Scientist: Which surface of the target does this minibinder cover?

Colleague: An exposed strand edge of 3-dehydroquinate dehydratase from the Terrabacteria group, plus the helices and loops beside it. All structures and outcomes here are computed predictions, not measurements.

Scientist: The target is: MPDLISVIRTSEQRWRIGLVNGPNMPHLEKRERERFGDVGTIRDLEARIRTLADALGVELVRTCVSNHEGEILDWIQTQTDDLDGLLVNPAGLTWTGEATRHALYDTGLPVIEIHFANPNRRGKPSIFTESVVGTCQGLRKHSYTAALVALVAMLDDGDFQKPGLFDERKRRGR

The 66-residue starting binder is: VDEDMLNIRFLKVLSIEEDKENKIVRIEFELQAPDGYRGSLSLAAESEDKDKVLEIAKERYIGLSR

Folding the sequences together gives this model.
């Protein structure tokens, strides 16, 4: 079986990646299976993503999953200084989590936003779009797979890092 | 690593947007999961050359879906 690293990677760096899952995700197994598919628990999802990260030669260093925005804010502000990028499913914060959006922006890290479902069915865009370098949505659990590969590719190439959004860290009004 | 984990299929480019003043290219792809569910990936890149960014982004995802 081909080495996944040699097929995908253009850098030998072992990037340090964090994963955040917002409200309702702590009890993923209780969520509507018809909409979200056969995904198991949040621990099953994290294990799947950690397995893929290891196969890519990068590290899923820390995860945060919480129903409490304050805990998510504290994690973003205290647990990300040694990370290279973030995968974030804002979940229940998608349309209301301005504090979380600002905290992510303030890290200066590339963030890829993740959703199980297609937000178009809900009729309004995520508030996070302006503060992330990418969004993967509508593939159920596979949204995490595609987001991880994309984040790793962006980190490897550098060309996908620091789009104008992060250069705007110079405190333009939000 | 399960082959289904990596069997995400590229379907088409949904949009390409250039902001030449800020040197940003934004691309959105439609993708399909192994179970047939469709979704999208959008990415922003620092570039003045949208055709080059498109070529590189497709290469990464076409390579995974083989």
């Amino acid at each position: 079986m081909p080495d996944l690293i040699s097929v995908i990677r253009t850098s030998e760096q072992r990037w340090r990646i964090g994963l955040v899952n917002g409200p309702n995700m702590p009890h993923l197994e209780k969520r509507e299976r018809e909409r979200f598919g056969d995904v198991g628990t949040i621990r099953d999802l994290e294990a799947r993503i950690r397995t893929l990260a290891d196969a890519l030669g990068v590290e899923l260093v820390r995860t945060c999953v919480s129903n409490h925005e304050g805990e998510i804010l504290d994690w973003i502000q205290t647990q990300t200084d040694d990370l290279d990028g973030l995968l974030v499913n804002p979940a229940g914060l998608t349309w209301t989590g301005e504090a979380t959006r600002h905290a992510l922006y303030d890290t200066g890290l590339p963030v890829i936003e993740i959703h199980f479902a297609n937000p178009n069915r809900r009729g309004k865009p995520s508030i996070f779009t302006e503060s992330v370098v990418g969004t993967c949505q509508g593939l159920r659990k596979h949204s995490y797979t595609a987001a991880l590969v994309a984040l790793v590719a962006m980190l490897d190439d550098g060309d996908f890092q620091k789009p104008g959004l992060f250069d705007e860290r110079k405190r333009r009004g939000r | 690593v399960d082959e289904d984990m990596l069997n995400i299929r590229f379907l088409k480019v949904l949009s390409i947007e250039e902001d030449k003043e800020n040197k940003i290219v934004r691309i959105e792809f439609e993708l399909q999961a192994p179970d047939g569910y469709r979704g999208s990936l959008s990415l922003a890149a620092e570039s003045e050359d949208k055709d080059k960014v498109l070529e590189i982004a497709k290469e990464r995802y076409i390579g995974l879906s083989r």

I'll name each binder residue first, then its target partners. What about A45V, E46P and D49S? Ala45 rests on Phe160, Glu46 makes a backbone hydrogen bond with Asp159, and Asp49, in the helix, has no lasting partner.

Colleague: Predicted affinity increases, and this variant becomes the baseline. Val45, Pro46 and Ser49 all touch target Phe160, and Ser49 bonds to Asp159's backbone. They may fit this target loop more snugly, though no single mutation can be credited.

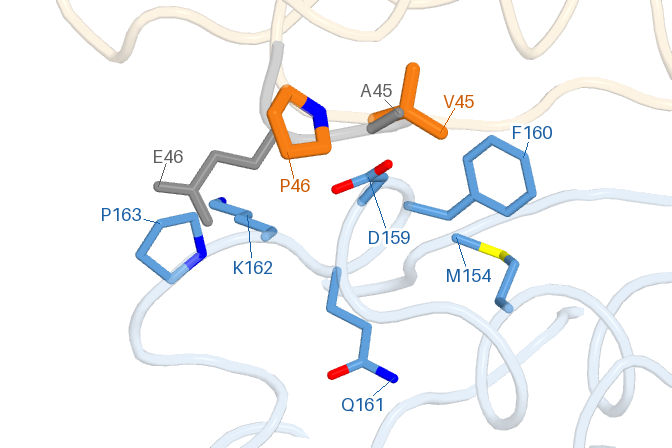
E46P and A45V near target Asp159 and Phe160, with old side chains gray, new ones orange and target residues blue. Throughout, dashed lines are the polar contacts of just the one model drawn; some don't hold up in repeat predictions, and the text doesn't count them.

Scientist: And D2E with R26L? Loop residue Asp2 forms a salt bridge with Arg48, and Arg26 bonds to Thr129's backbone.

Colleague: They are predicted to impair binding, so the baseline stands. Both interactions disappear, and Glu2 only grazes target Thr51. Either loss could contribute.

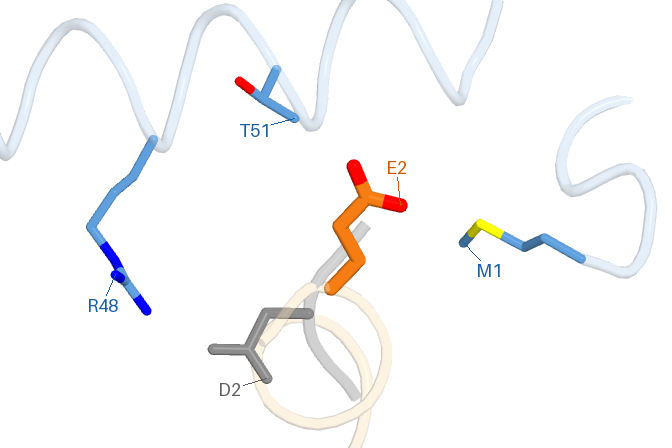
D2E near target Arg48 and Thr51.

Scientist: What of M5F and K52E? Met5 lies against Arg48 and Leu52, while helical Lys52 pairs with Asp157 and Asp159.

Colleague: Predicted affinity decreases, and neither is kept. Phe5 reaches further hydrophobic residues, but Glu52 puts negative charge beside target Asp159. Repulsion plausibly outweighs any packing gain.

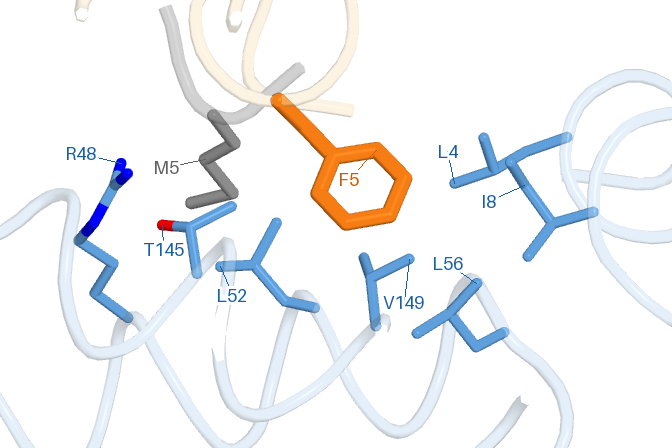
M5F among target Leu4, Leu52 and Val149.

Scientist: How about L31A, V45A and P46E? Leu31, on the second strand, touches Leu139; Val45 and Pro46, on the third, touch Phe160.

Colleague: This variant is predicted to be very harmful and is dropped. Ala31 hardly reaches target Leu139, and Glu46 loses steady contact. Reduced hydrophobic packing at either site is a likely cause.

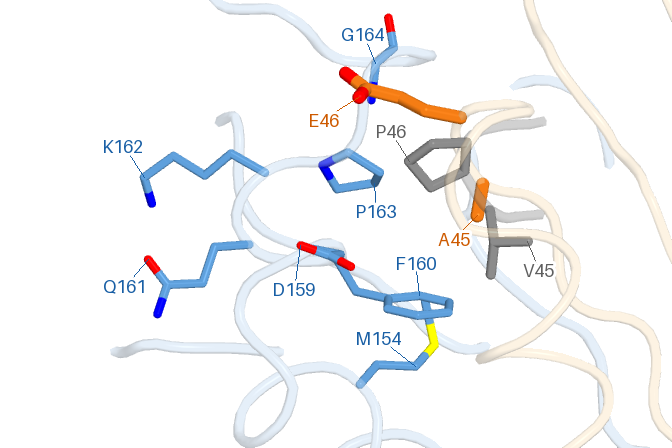
P46E and V45A near target Phe160 and Lys162.

Scientist: And L6V with I56S? Loop residue Leu6 touches Leu4, and helical Ile56 touches Phe160.

Colleague: The pair is predicted to improve binding and joins the baseline. Val6 still meets target Leu4, while Ser56 has no stable partner. Binder Ile24 and Leu43 gain packing with target Gln161 and Met154, respectively. The interface may resettle, but the local contacts don't explain the gain.

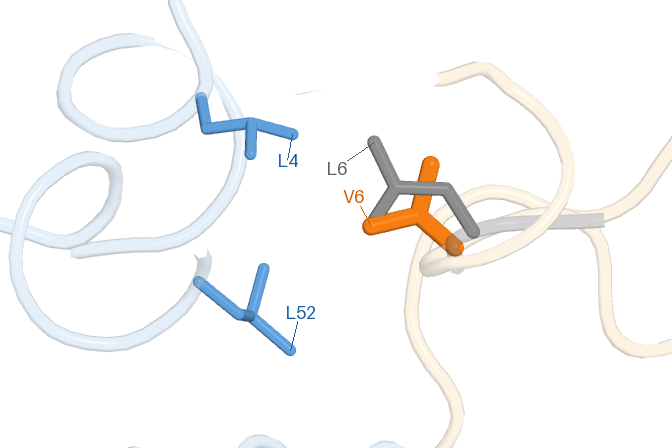
L6V near target Leu4 and Leu52.

Scientist: What about Q32E, Y37S and S42A in the strands? Gln32 grazes Leu139, Tyr37 lies against and hydrogen-bonds to Arg140, and Ser42 pairs backbones with Thr135.

Colleague: They are predicted to be harmless, but neutral variants aren't carried forward. Ala42 keeps the pairing, which needs no hydroxyl. Ser37 only brushes target Arg140, but binder Asp35 gains a salt bridge there, perhaps compensating.

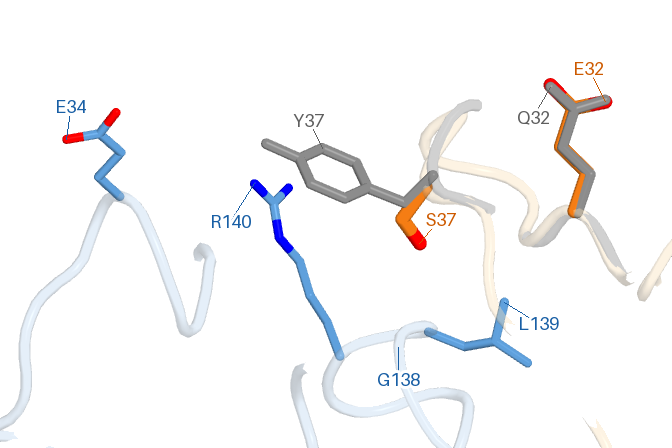
Y37S and Q32E near target Leu139 and Arg140.

Scientist: Suppose Y37S and S42A come with A44I? Ala44 touches Val133 and pairs with its backbone.

Colleague: Predicted affinity holds steady. Ile44 keeps both interactions and reaches target Phe166, so there seems to be room for bulk, without net benefit.

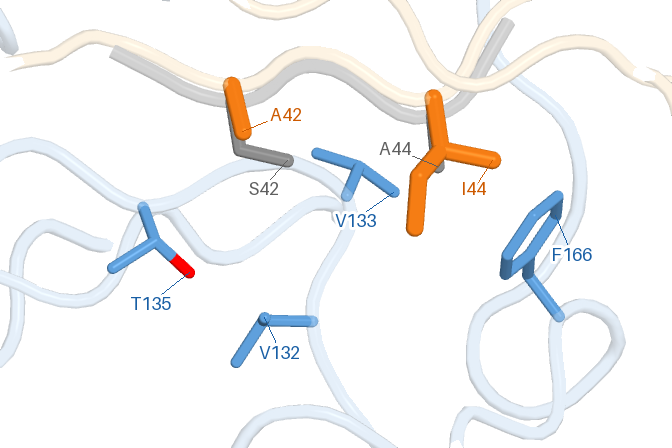
A44I and S42A near target Val133, Thr135 and Phe166.

Scientist: And Y37S with E59K? Helical Glu59 skims target Ile8.

Colleague: Predicted binding is about the same. Lys59 finds no lasting partner, probably making its charge unimportant, and binder Asp35 again pairs with target Arg140.

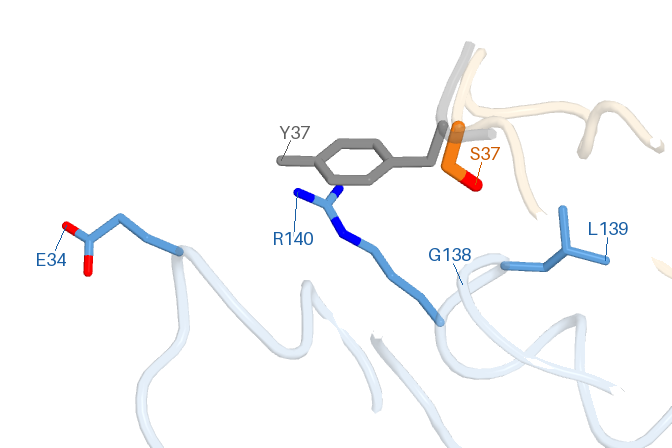
Y37S near target Gly138, Leu139 and Arg140.

Scientist: What if V1L accompanies Q32E and S42A? Terminal Val1 nestles among Leu4, Thr51, Leu52 and Ala55.

Colleague: That is predicted to be harmless. Leu1 retains target Leu52 and Ala55, apparently enough hydrophobic contact.

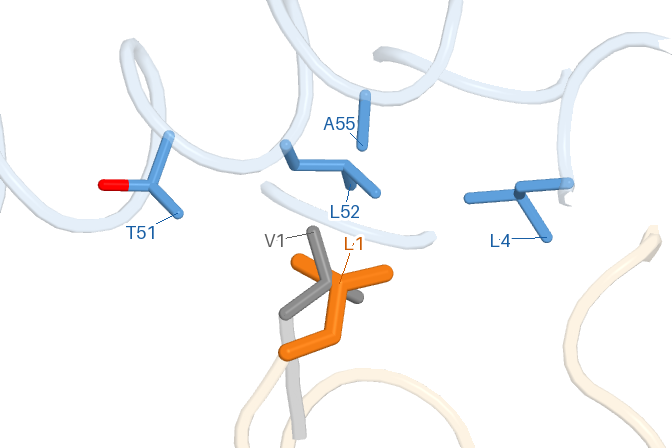
V1L near target Leu52 and Ala55.

Scientist: How do A33P and V45S fare? Strand residue Ala33 sits against Leu139 and His142, and Val45 now touches Asp159.

Colleague: Predicted affinity decreases sharply, so both are discarded. Pro33 keeps its partners, but Ser45 disengages, and binder Asp4 and Pro34 lose target His142. Proline, lacking an amide hydrogen, may distort the strand, although the serine could also be responsible.

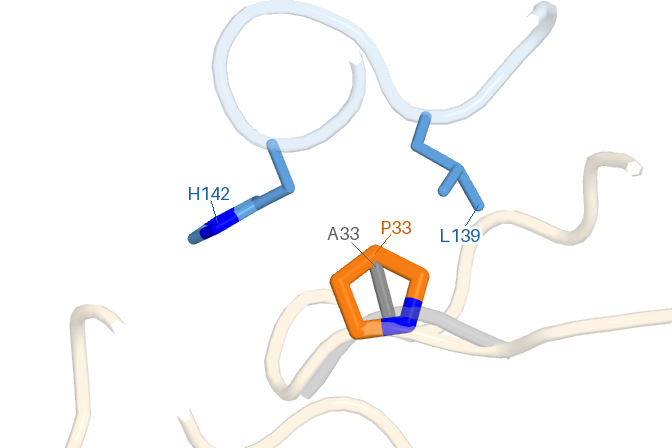
A33P near target Leu139 and His142.

Scientist: What about Y37S, A44V and I62A? Tyr37 meets Arg140, Ala44 meets Val133, and loop residue Ile62 grazes Val149.

Colleague: The predicted effect is neutral. Val44 adds target Phe166, as isoleucine did, and Ala62 gives up a contact that was probably marginal.

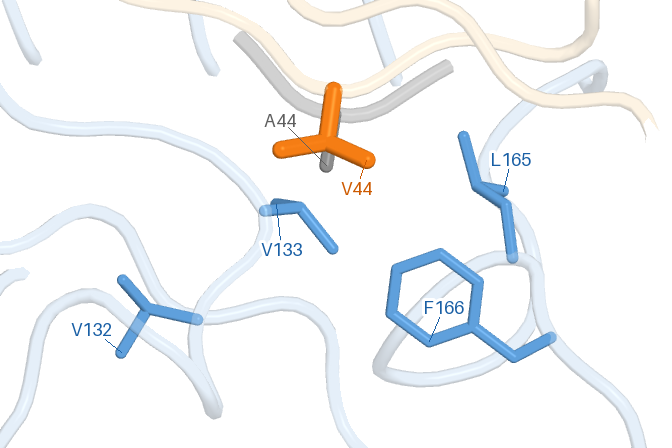
A44V near target Val133 and Phe166.

Scientist: And Y37R with G63L? Tyr37 has its Arg140 bond, and Gly63 lightly touches target Ile8 and Val149.

Colleague: Together they are predicted to be harmless. Arg37 brings like charge near target Arg140, while Leu63 settles onto both hydrophobic neighbours. That packing, or binder Asp35's salt bridge to Arg140, may offset the repulsion.

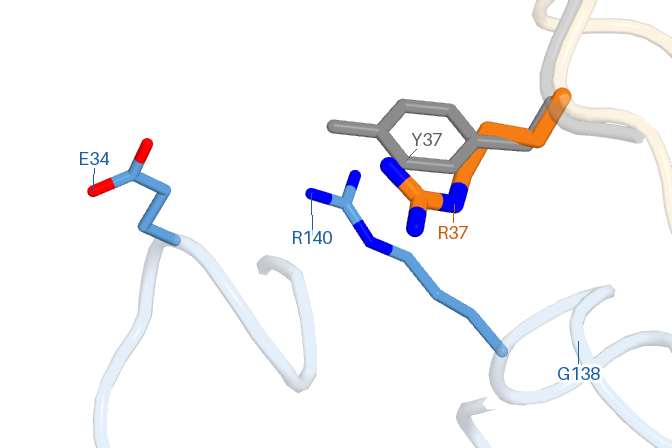
Y37R near target Glu34 and Arg140.

Scientist: What of R26I, L31F and Y61R? Arg26 skims the Thr129 loop, Leu31 touches Leu139, and helical Tyr61 covers Ala153 and Met154 while bonding to Asp157.

Colleague: They are predicted to impair binding severely and are rejected. The binder can't be placed reliably, so contacts offer no explanation. Crowding at position 31 or charge on a hydrophobic patch at 61 are possibilities.

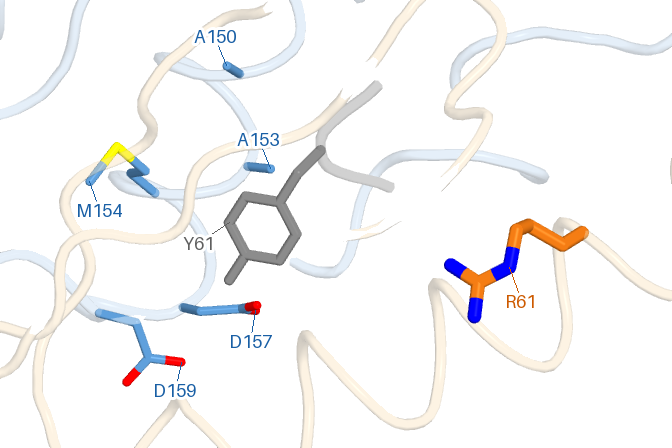
Y61R, overlaid on the baseline's pose, near target Ala153, Met154 and Asp157.

Scientist: And L31D with R60K? Leu31 meets Leu139, while helical Arg60 bonds to target Thr10 and Ile8's backbone and pairs with Asp157.

Colleague: Predicted affinity decreases steeply, leaving the baseline in place. No dependable binding arrangement emerges. Aspartate probably suits a leucine partner poorly, and lysine may not reproduce arginine's hydrogen bonds.

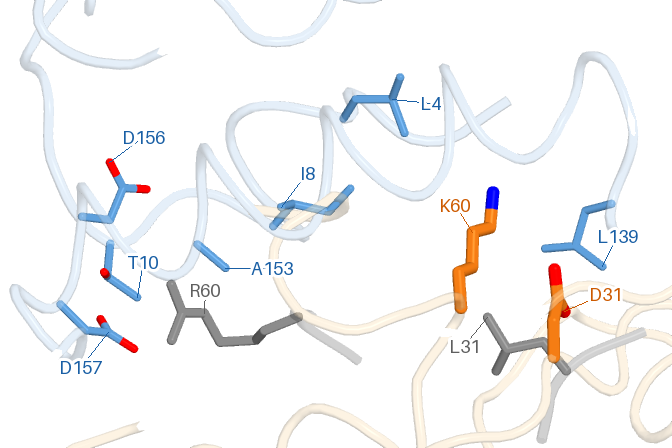
R60K and L31D, overlaid on the baseline's pose, near target Thr10, Leu139 and Asp157.

Scientist: How about V1M, N22R and Q32E? Val1 occupies the Leu52 patch, loop residue Asn22 has no regular partner, and Gln32 brushes Leu139.

Colleague: Predicted binding hardly moves. Met1 touches target Leu4 and Ala55. Arg22 gains a salt bridge to target Asp167 and hydrogen bonds to nearby backbone, possibly offset by bonds lost elsewhere.

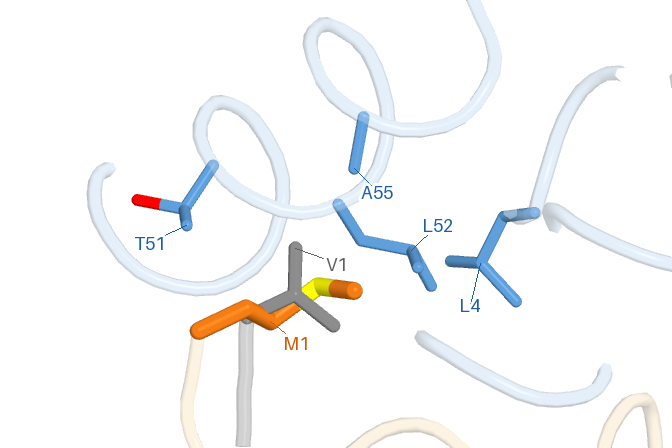
V1M near target Leu4 and Ala55.

Scientist: And I24T, Y37N and R38K in the strands? Ile24 touches Gln161, Tyr37 holds Arg140, and Arg38 skims Gly138 and Leu139.

Colleague: These are predicted to be harmless. Thr24 and Lys38 keep the same neighbours, and Asn37 bonds to target Gly138's backbone. The aromatic ring appears dispensable.

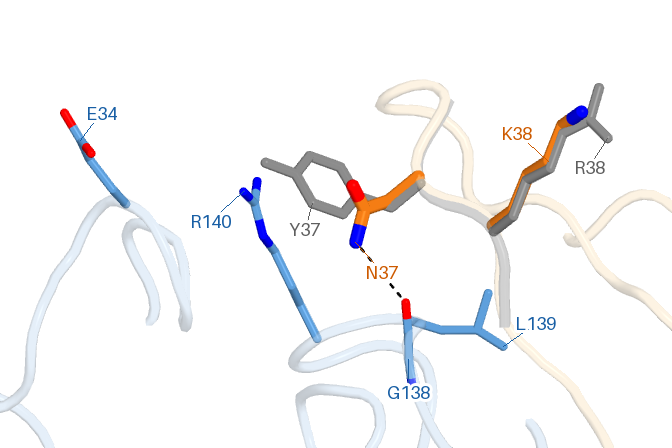
Y37N and R38K near target Gly138 and Arg140.

Scientist: What about S40R, A44Q and E59Q? Ser40 and Ala44 pair with Gln137 and Val133, respectively, and Glu59 grazes target Ile8.

Colleague: Predicted affinity is essentially unchanged. Gln59 brushes target Val7, and both strand pairings survive, presumably because they use backbone atoms.

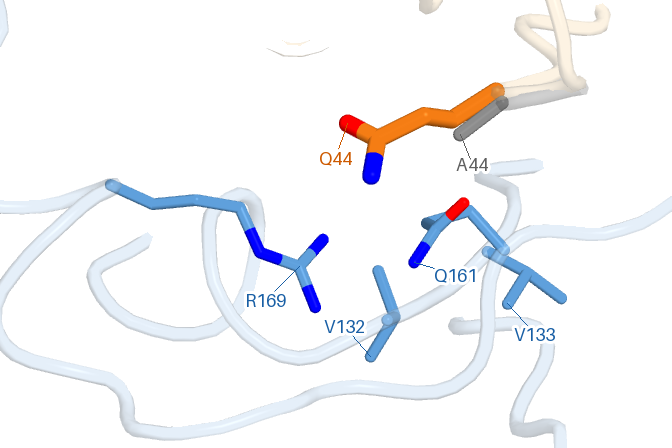
A44Q near target Val132 and Val133.

Scientist: And M5Q with L31F? Met5 lies on Arg48, Thr51 and Leu52, and Leu31 on Leu139.

Colleague: The pair is predicted to be very harmful. Gln5 retains much of its contact and Phe31 still touches target Leu139, but binder Arg60 loses target Thr10. The larger ring may shift the binder, or polar glutamine may suit its patch poorly.

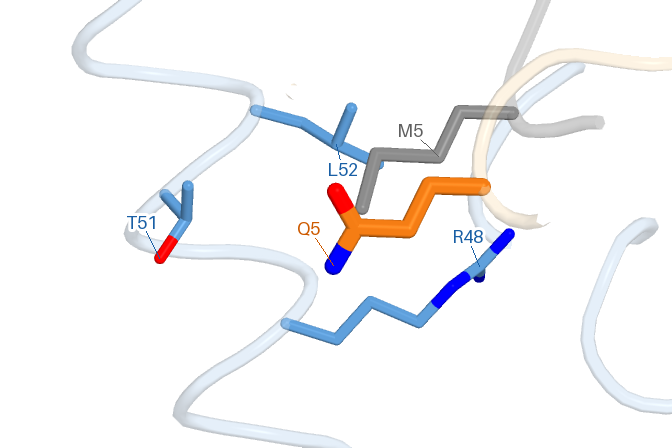
M5Q near target Arg48, Thr51 and Leu52.

Scientist: Which design comes out best overall?

Colleague: The baseline carrying L6V, A45V, E46P, D49S and I56S. It has a confidently modelled interface and is predicted to bind better than the start: VDEDMVNIRFLKVLSIEEDKENKIVRIEFELQAPDGYRGSLSLAVPSESKDKVLESAKERYIGLSR

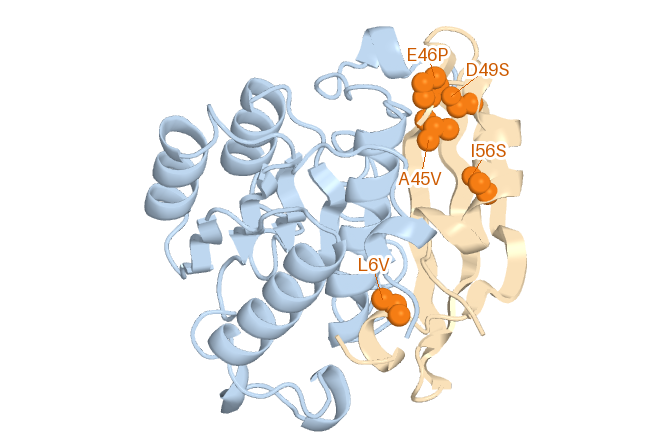
The final complex, with target pale blue, binder pale orange and mutated side chains as orange spheres.

Scientist: So what does this target want from a binder?

Colleague: The predictions favor backbone pairing from binder positions 40, 42 and 44 to target Gln137, Thr135 and Val133, with latitude in side chains. Beside that strand, they favor leucine at 31 and small alanine at 33 against target Leu139. Every variant replacing Leu31 fares far worse, though always with other mutations.

Around target Asp159 and Phe160, they favor nonpolar Val45 and Pro46, hydrogen-bonding Ser49 and positive Lys52. Binder Met5, Arg60 and Tyr61 seem worth keeping for their packing and polar bonds, while positions 1, 37 and 59 tolerate change. With the caveat that no mutation appears alone, the predictions argue against shrinking, enlarging or charging position 31, proline at 33, and negative charge facing target Asp159.